# Editing a minibinder against a DUF3795 domain-containing protein

The target is a DUF3795 domain-containing protein from the Terrabacteria group.

Target sequence: MRVPEHIDSSLLAPCGVNCFACYKHLAAKKPCCGCLAGDEGKPGHCRTCFIKECCEGKGIARCFECAEFPCPESKRMERNYKKYGVSPVGNLVRARAVGLDAFMREERERWSCTSCGRGAVSQHRGVCSECGHAVGSR

Starting minibinder: SMSPQQQRQLPYFLRLLERVRRDRIRDFMSRRHQRLYRRFEFYVRRAARTGRARDVARAIELFMLLPRAIHRASKASARARAQ

This is the structural model for those sequences.
């Protein structure tokens, strides 16, 4: 998948994971549309993700809209993403502080491949979606 | 009467009721959570019939006691189907 000029802010998941940088979203076949979209392309665990369903039941898009943020579930997700060099809680704090559009511009820069300039580096695999160049976390 | 947020929440609750029924998720809940779930279901269906904000609000209050239990039961149901 090529990096668009503007990354849709709906790709910032309820938990703060950036779905644009997800290997399932960057997949060539049947890409995942993001946690806030329909279930097309979603892995099974994402379809029933606790945080996604909690936000849906509360009628909010993202955990930073919840008075309990960051709750134990947010902190668990934070721990799970540490190995990728990604802070879902940090993403939500930043997005709230600068606004979604500005945050997604920062994320576009962060995850754009510096080797080919066309693709995005997967946060989970560190591999460019276009040229296959392997990089470390950013 | 219903806020925009409640208007989004009610359809989600109705879809949740259908998934719980289809996948027999209640069979994987404790007796306590089964009782809470029946009360939740009552208010969701009442809200759908009446359109009243207070019925949605009561469903939301009960939902807040259930999301972890529903999540665990959903995973257990999925494992049982996959064997």
């Amino acid at each position: 998948m090529r990096v668009p000029e503007h990354i849709d802010s709906s790709l910032l998941a309820p938990c703060g994971v950036n779905c644009f940088a997800c290997y399932k979203h960057l997949a060539a076949k049947k890409p995942c549309c993001g946690c806030l979209a329909g279930d097309e392309g979603k892995p099974g665990h994402c379809r029933t993700c606790f945080i996604k369903e909690c936000c849906e039941g509360k009628g909010i898009a993202r955990c930073f809209e919840c008075a309990e943020f960051p709750c134990p579930e947010s902190k668990r997700m934070e721990r799970n993403y540490k190995k990728y060099g990604v802070s879902p809680v940090g993403n939500l704090v930043r997005a709230r502080a600068v606004g979604l559009d500005a945050f997604m511009r920062e994320e576009r820069e962060r995850w754009s491949c510096t080797s080919c300039g066309r693709g995005a580096v997967s946060q989970h695999r560190g591999v460019c979606s276009e040229c296959g160049h392997a990089v470390g976390s950013r | 009467s219903m806020s925009p947020q409640q208007q989004r929440q009610l359809p989600y609750f109705l879809r949740l009721l259908e998934r719980v029924r289809r996948d027999r998720i209640r069979d994987f809940m404790s007796r306590r959570h089964q009782r809470l779930y029946r009360r939740f279901e009552f208010y969701v269906r009442r809200a759908a019939r009446t359109g009243r904000a207070r019925d949605v609000a009561r469903a939301i209050e009960l939902f807040m006691l259930l999301p972890r239990a529903i999540h665990r039961a959903s995973k257990a149901s999925a494992r049982a189907r996959a064997q």

Every structure and outcome here comes from a model's prediction, not from an experiment.

1. F63L is likely to be very detrimental to binding relative to the starting design, our first reference. In the binder's third helix, F63 lies against target G57, and with leucine the binder cannot be placed reliably. Glycine leaves the backbone exposed, and a flat ring probably covers it better than a branched chain does.

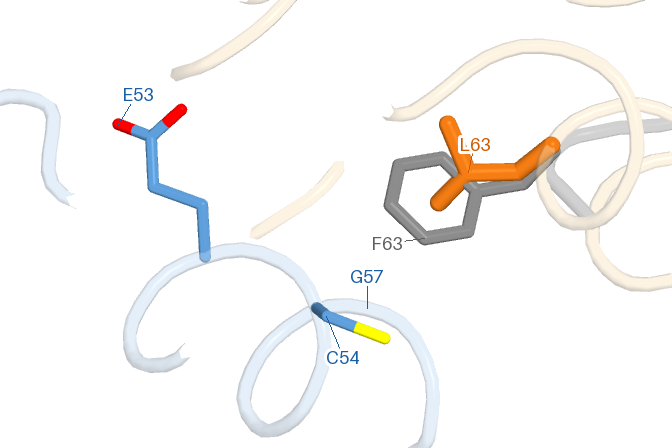
F63L laid onto the reference pose, with the old side chain gray, the new one orange, and target E53, C54 and G57 blue. In every panel, a dashed line is a polar contact in that particular model; only those that persist from model to model count as bonds in the text.

2. After Q5S+R8T, predicted binding is reduced. In the binder's first helix, Q5 hydrogen-bonds to the backbone of target K58 and touches target G59, which binder R8 only grazes. The mutant's placement is uncertain. Shorter side chains may lack the reach, but we cannot separate the two edits here.

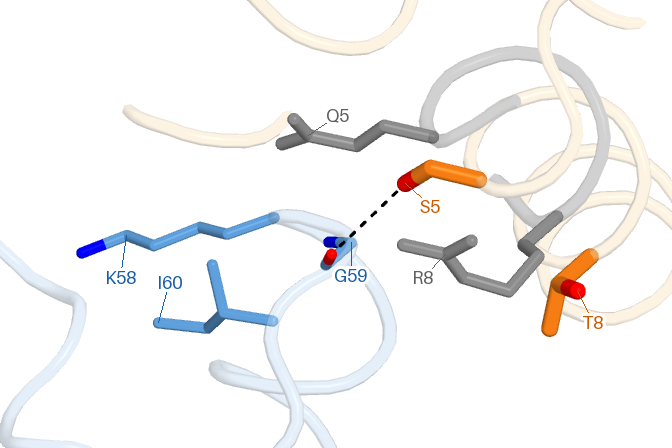
Q5S+R8T with target K58, G59 and I60.

3. For S74T, the computed verdict is stabilizing for binding. Neither serine nor threonine at this third-helix position holds a lasting contact with the target, so the contacts do not explain the gain. We carry T74 forward in the new reference.

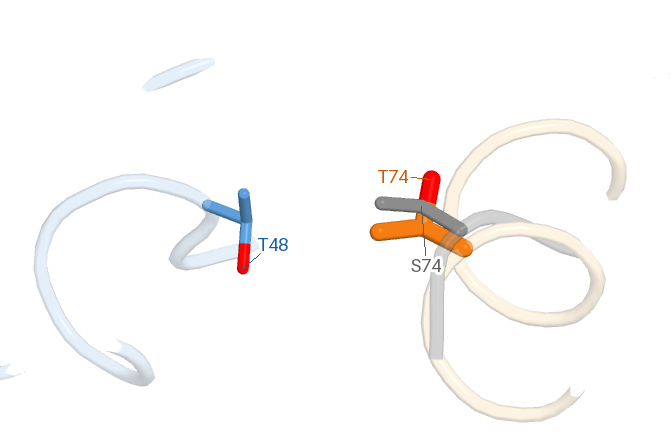
S74T with target T48.

4. The predicted effect of Y12A on binding is strongly detrimental. Y12, in the binder's first helix, rests on target E53, E56 and G57, whereas the alanine mutant finds no convincing fit. A methyl group presumably leaves too much of that helical surface uncovered.

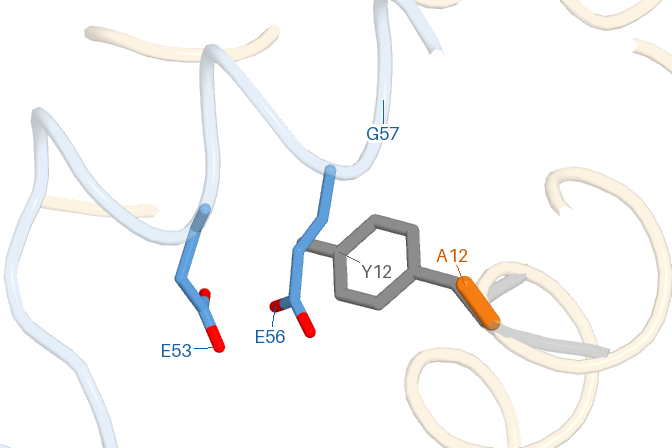
Y12A laid onto the reference pose, with target E53, E56 and G57.

5. The Y12F mutant is predicted to bind more strongly than the reference. Phenylalanine covers the same target residues, E53, E56 and G57, so the hydroxyl appears dispensable. Elsewhere, binder P67 gains contact with target C54 and binder R68 forms a salt bridge to target E68, while binder Q5 loses its backbone hydrogen bond. The gain may reflect a small shift in how the binder sits. F12 joins the reference.

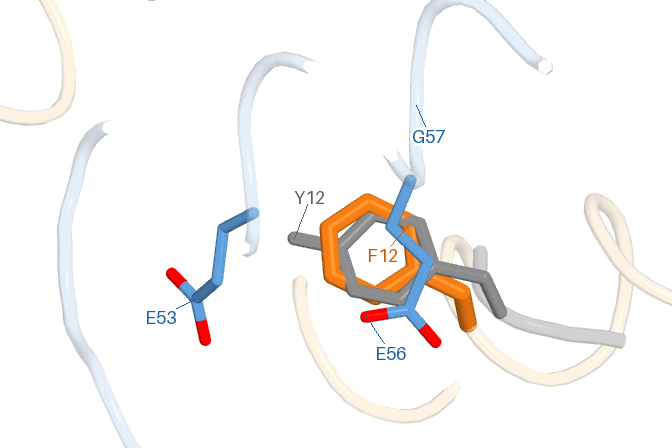
Y12F with target E53, E56 and G57.

6. F63D is likely to weaken binding greatly. The binder's F63 now touches target C54 as well as G57, and with aspartate no dependable complex emerges. The edit removes the ring and brings a negative charge to a snug contact, where shedding water is probably costly.

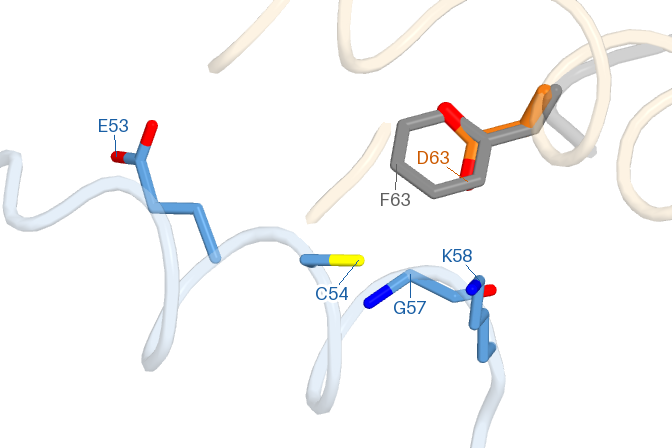
F63D laid onto the reference pose, with target E53, C54, G57 and K58.

7. After F12T+R19Y, modelled binding is sharply reduced. In the reference, F12 covers target E53, E56 and G57, while R19, farther along the binder's first helix, touches target T48 and forms a salt bridge with E53. The mutant has no reliable placement. It gives up both the ring at 12 and the charge at 19, and either loss could contribute.

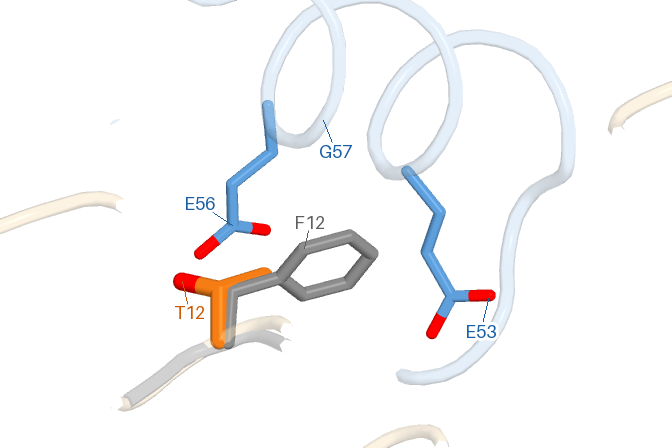
F12T laid onto the reference pose, with target E53, E56 and G57.

8. For R19E, the computed verdict is strongly destabilizing for binding. The salt bridge to target E53 and the contact with T48 give way to two carboxylates close together, and their repulsion is the likely cause. Binder Q9 also loses touch with target G59. A new contact between binder H71 and target E73 apparently cannot compensate.

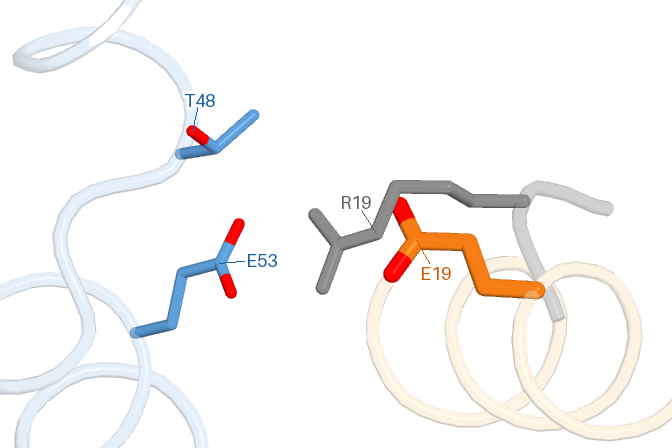
R19E with target T48 and E53.

9. The expected effect of Q9K on binding is severely detrimental. Binder Q9 hydrogen-bonds to the backbone of target G57 and touches G59, where the target helix runs into a loop. With lysine, the binding arrangement is uncertain. A neutral amide may suit this helix end better than a longer, charged chain.

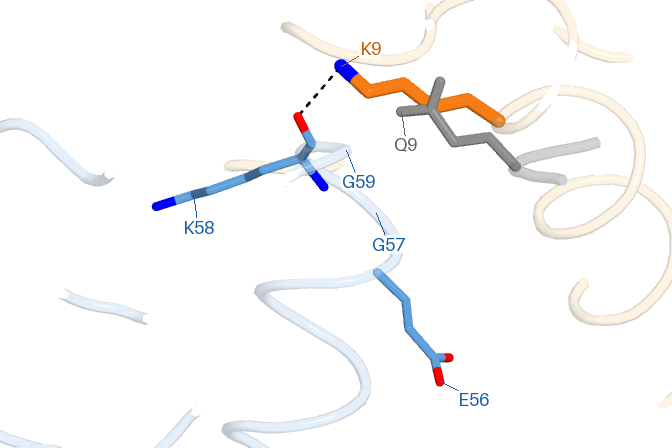
Q9K with target E56, G57, K58 and G59.

10. The F12R mutant is predicted to bind far less strongly than the reference. Since binder F12 lies on target E53 and E56 as well as G57, you might expect a positive charge to help. Yet the mutant does not settle convincingly on the target, which suggests that this patch needs a ring to cover it more than a charge to pair with.

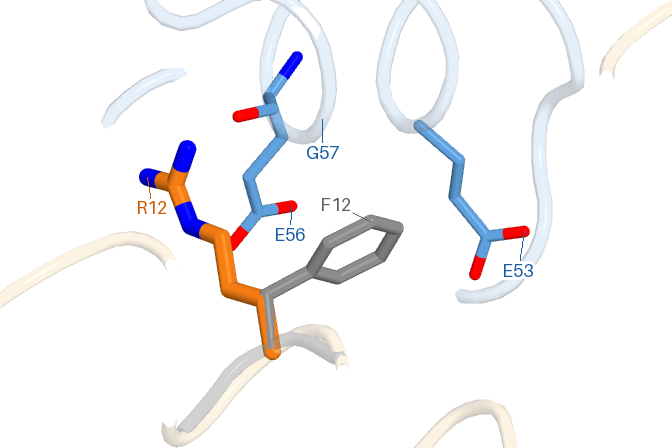
F12R laid onto the reference pose, with target E53, E56 and G57.

11. F63W+M64E is likely to benefit binding. Binder W63 keeps the contact with target G57 but not C54, and E64 gives up methionine's contact with target K58. The first helix engages more: binder Q5 and R8 hydrogen-bond to the backbone of target K58 and G59, respectively, and binder Q9 touches K58. Meanwhile, binder P67 leaves target C54, and binder R68 loses its bridge to target E68. Neither edit can take the credit alone, and both enter the reference.

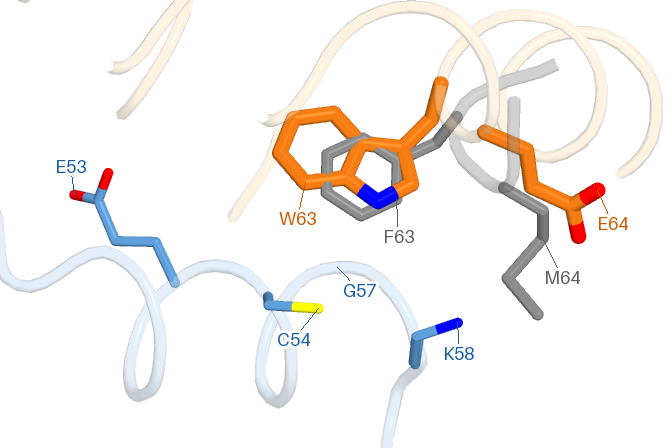
F63W+M64E with target E53, C54, G57 and K58.

12. After Q5S, predicted binding is about unchanged. Glutamine hydrogen-bonds to the backbone of target K58 and touches G59, while serine bonds to the G59 backbone instead. Binder R15 also loses a salt bridge with target E56. One backbone bond seems able to stand in for the other, but without a gain the reference keeps Q5.

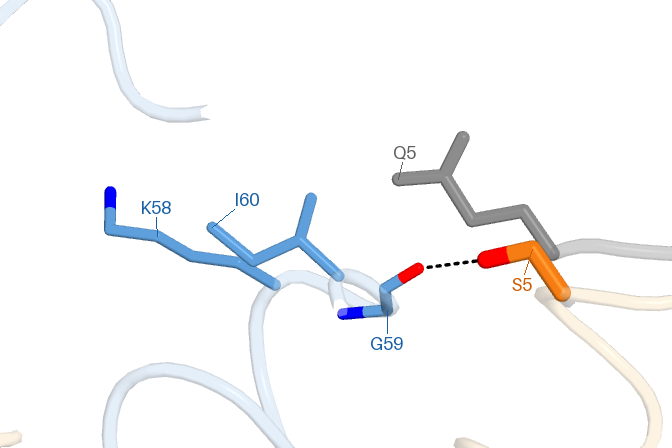
Q5S with target K58, G59 and I60.

13. For R19Y on its own, the computed verdict is destabilizing for binding. Tyrosine leans on target E53 and hydrogen-bonds to it, but arginine's salt bridge and its contact with target T48 are gone. A neutral donor seems only a partial substitute for a positive charge, which fits the larger penalty for glutamate here.

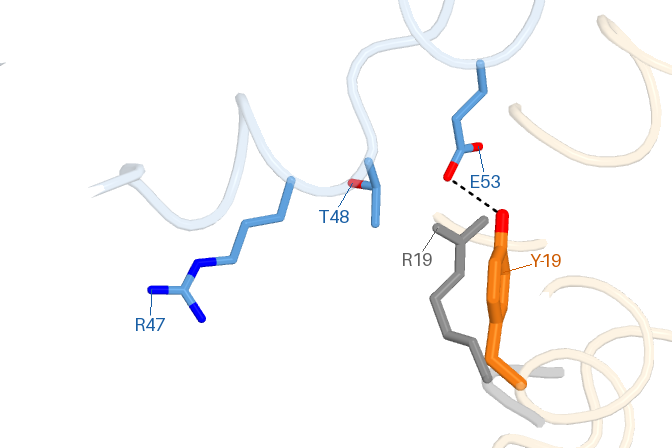
R19Y with target R47, T48 and E53.

14. The predicted effect of F12E+W63N on binding is highly unfavorable. In the reference, both binder rings meet target G57, and without them there is no trustworthy placement. Glutamate at 12 may also repel target E53 and E56, though we cannot divide the loss between the edits.

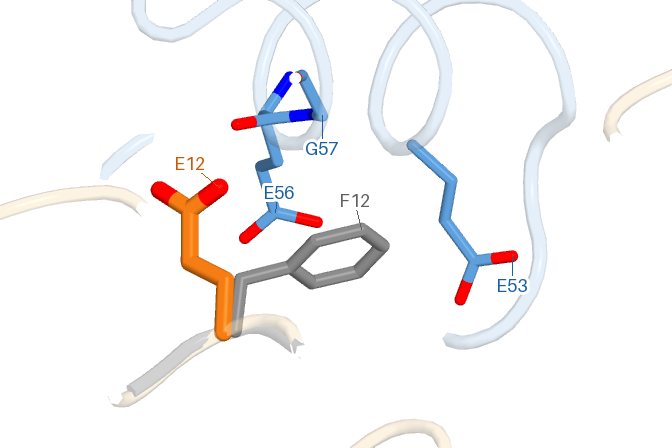
F12E laid onto the reference pose, with target E53, E56 and G57.

15. The F12H+W63Q mutant is expected to bind much more weakly than the reference. The same contacts around target G57 are at stake, and again the complex is poorly defined. Histidine keeps a ring, but a smaller, more polar one, and together with glutamine it probably offers too little nonpolar surface.

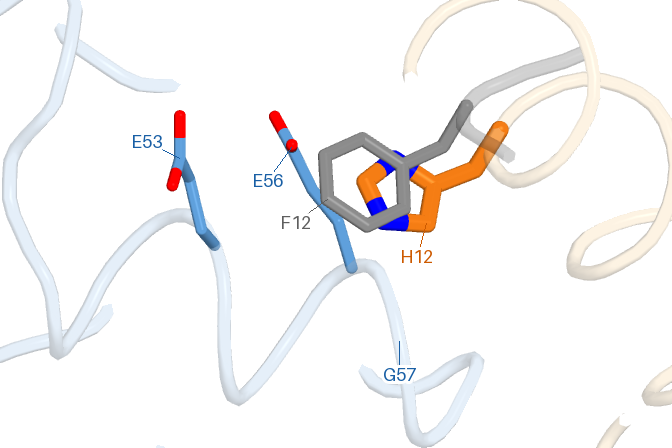
F12H with target E53, E56 and G57.

16. E64M+P67K is likely to improve binding over the reference. The restored methionine touches target K58, where glutamate has no lasting contact. Binder K67 keeps proline's contact with target F50 and adds C54, which binder W63 now reaches too. K67 also sits near the like charge of target K58, so fuller packing may outweigh some repulsion. Removing proline could help the helix as well, but neither edit is tested alone. Both are kept.

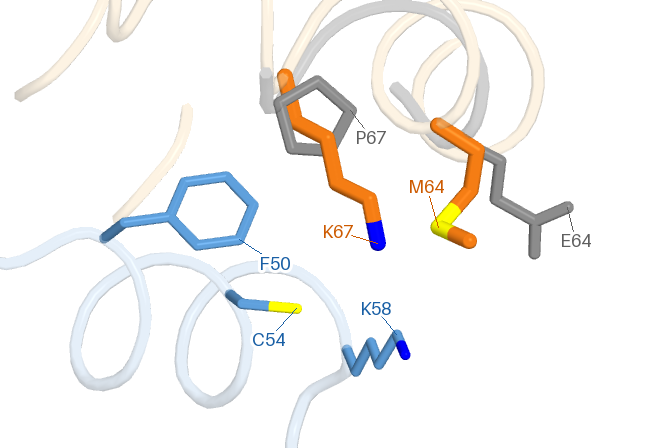
E64M+P67K with target F50, C54 and K58.

This last mutant is the best design overall. It differs from the start by Y12F+F63W+P67K+S74T and is predicted to bind far better, with a confidently modelled interface.

Final sequence: SMSPQQQRQLPFFLRLLERVRRDRIRDFMSRRHQRLYRRFEFYVRRAARTGRARDVARAIELWMLLKRAIHRATKASARARAQ

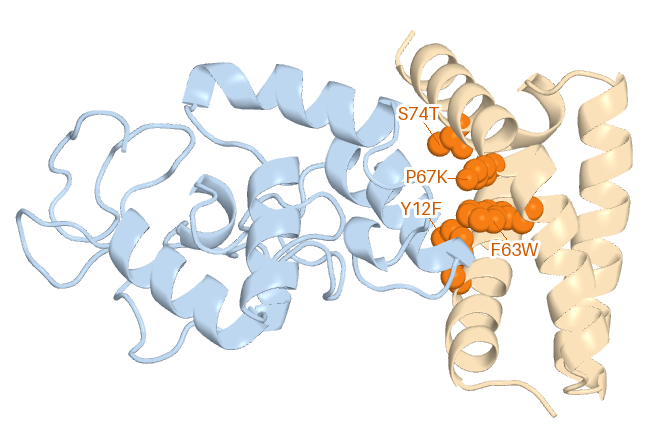
The whole final complex, with the target pale blue, the binder pale orange, and the side chains that differ from the start as orange spheres.

So what does this target want? The predictions favor aromatic side chains at binder positions 12 and 63, covering the target helix around G57. Phenylalanine does best among the residues tried at 12. At 63, phenylalanine or tryptophan serves, although tryptophan's own contribution is never isolated. They also favor arginine at 19, opposite target E53, and glutamine at 9, bonding to the backbone where the target helix ends. Position 5 accepts either glutamine or serine.

Along the binder's third helix, the favored design combines methionine at 64 with lysine at 67, together reaching target K58, C54 and F50. It also has threonine at 74, which touches target T48 in the final model. Binder F13, R15, R68 and H71 contact the target too, but their preferences are untested. The predictions argue against small, polar or charged replacements for the two rings, and against even leucine at 63. They also disfavor lysine at 9, shortening 5 and 8 together, and losing the positive charge at 19, above all by reversing it.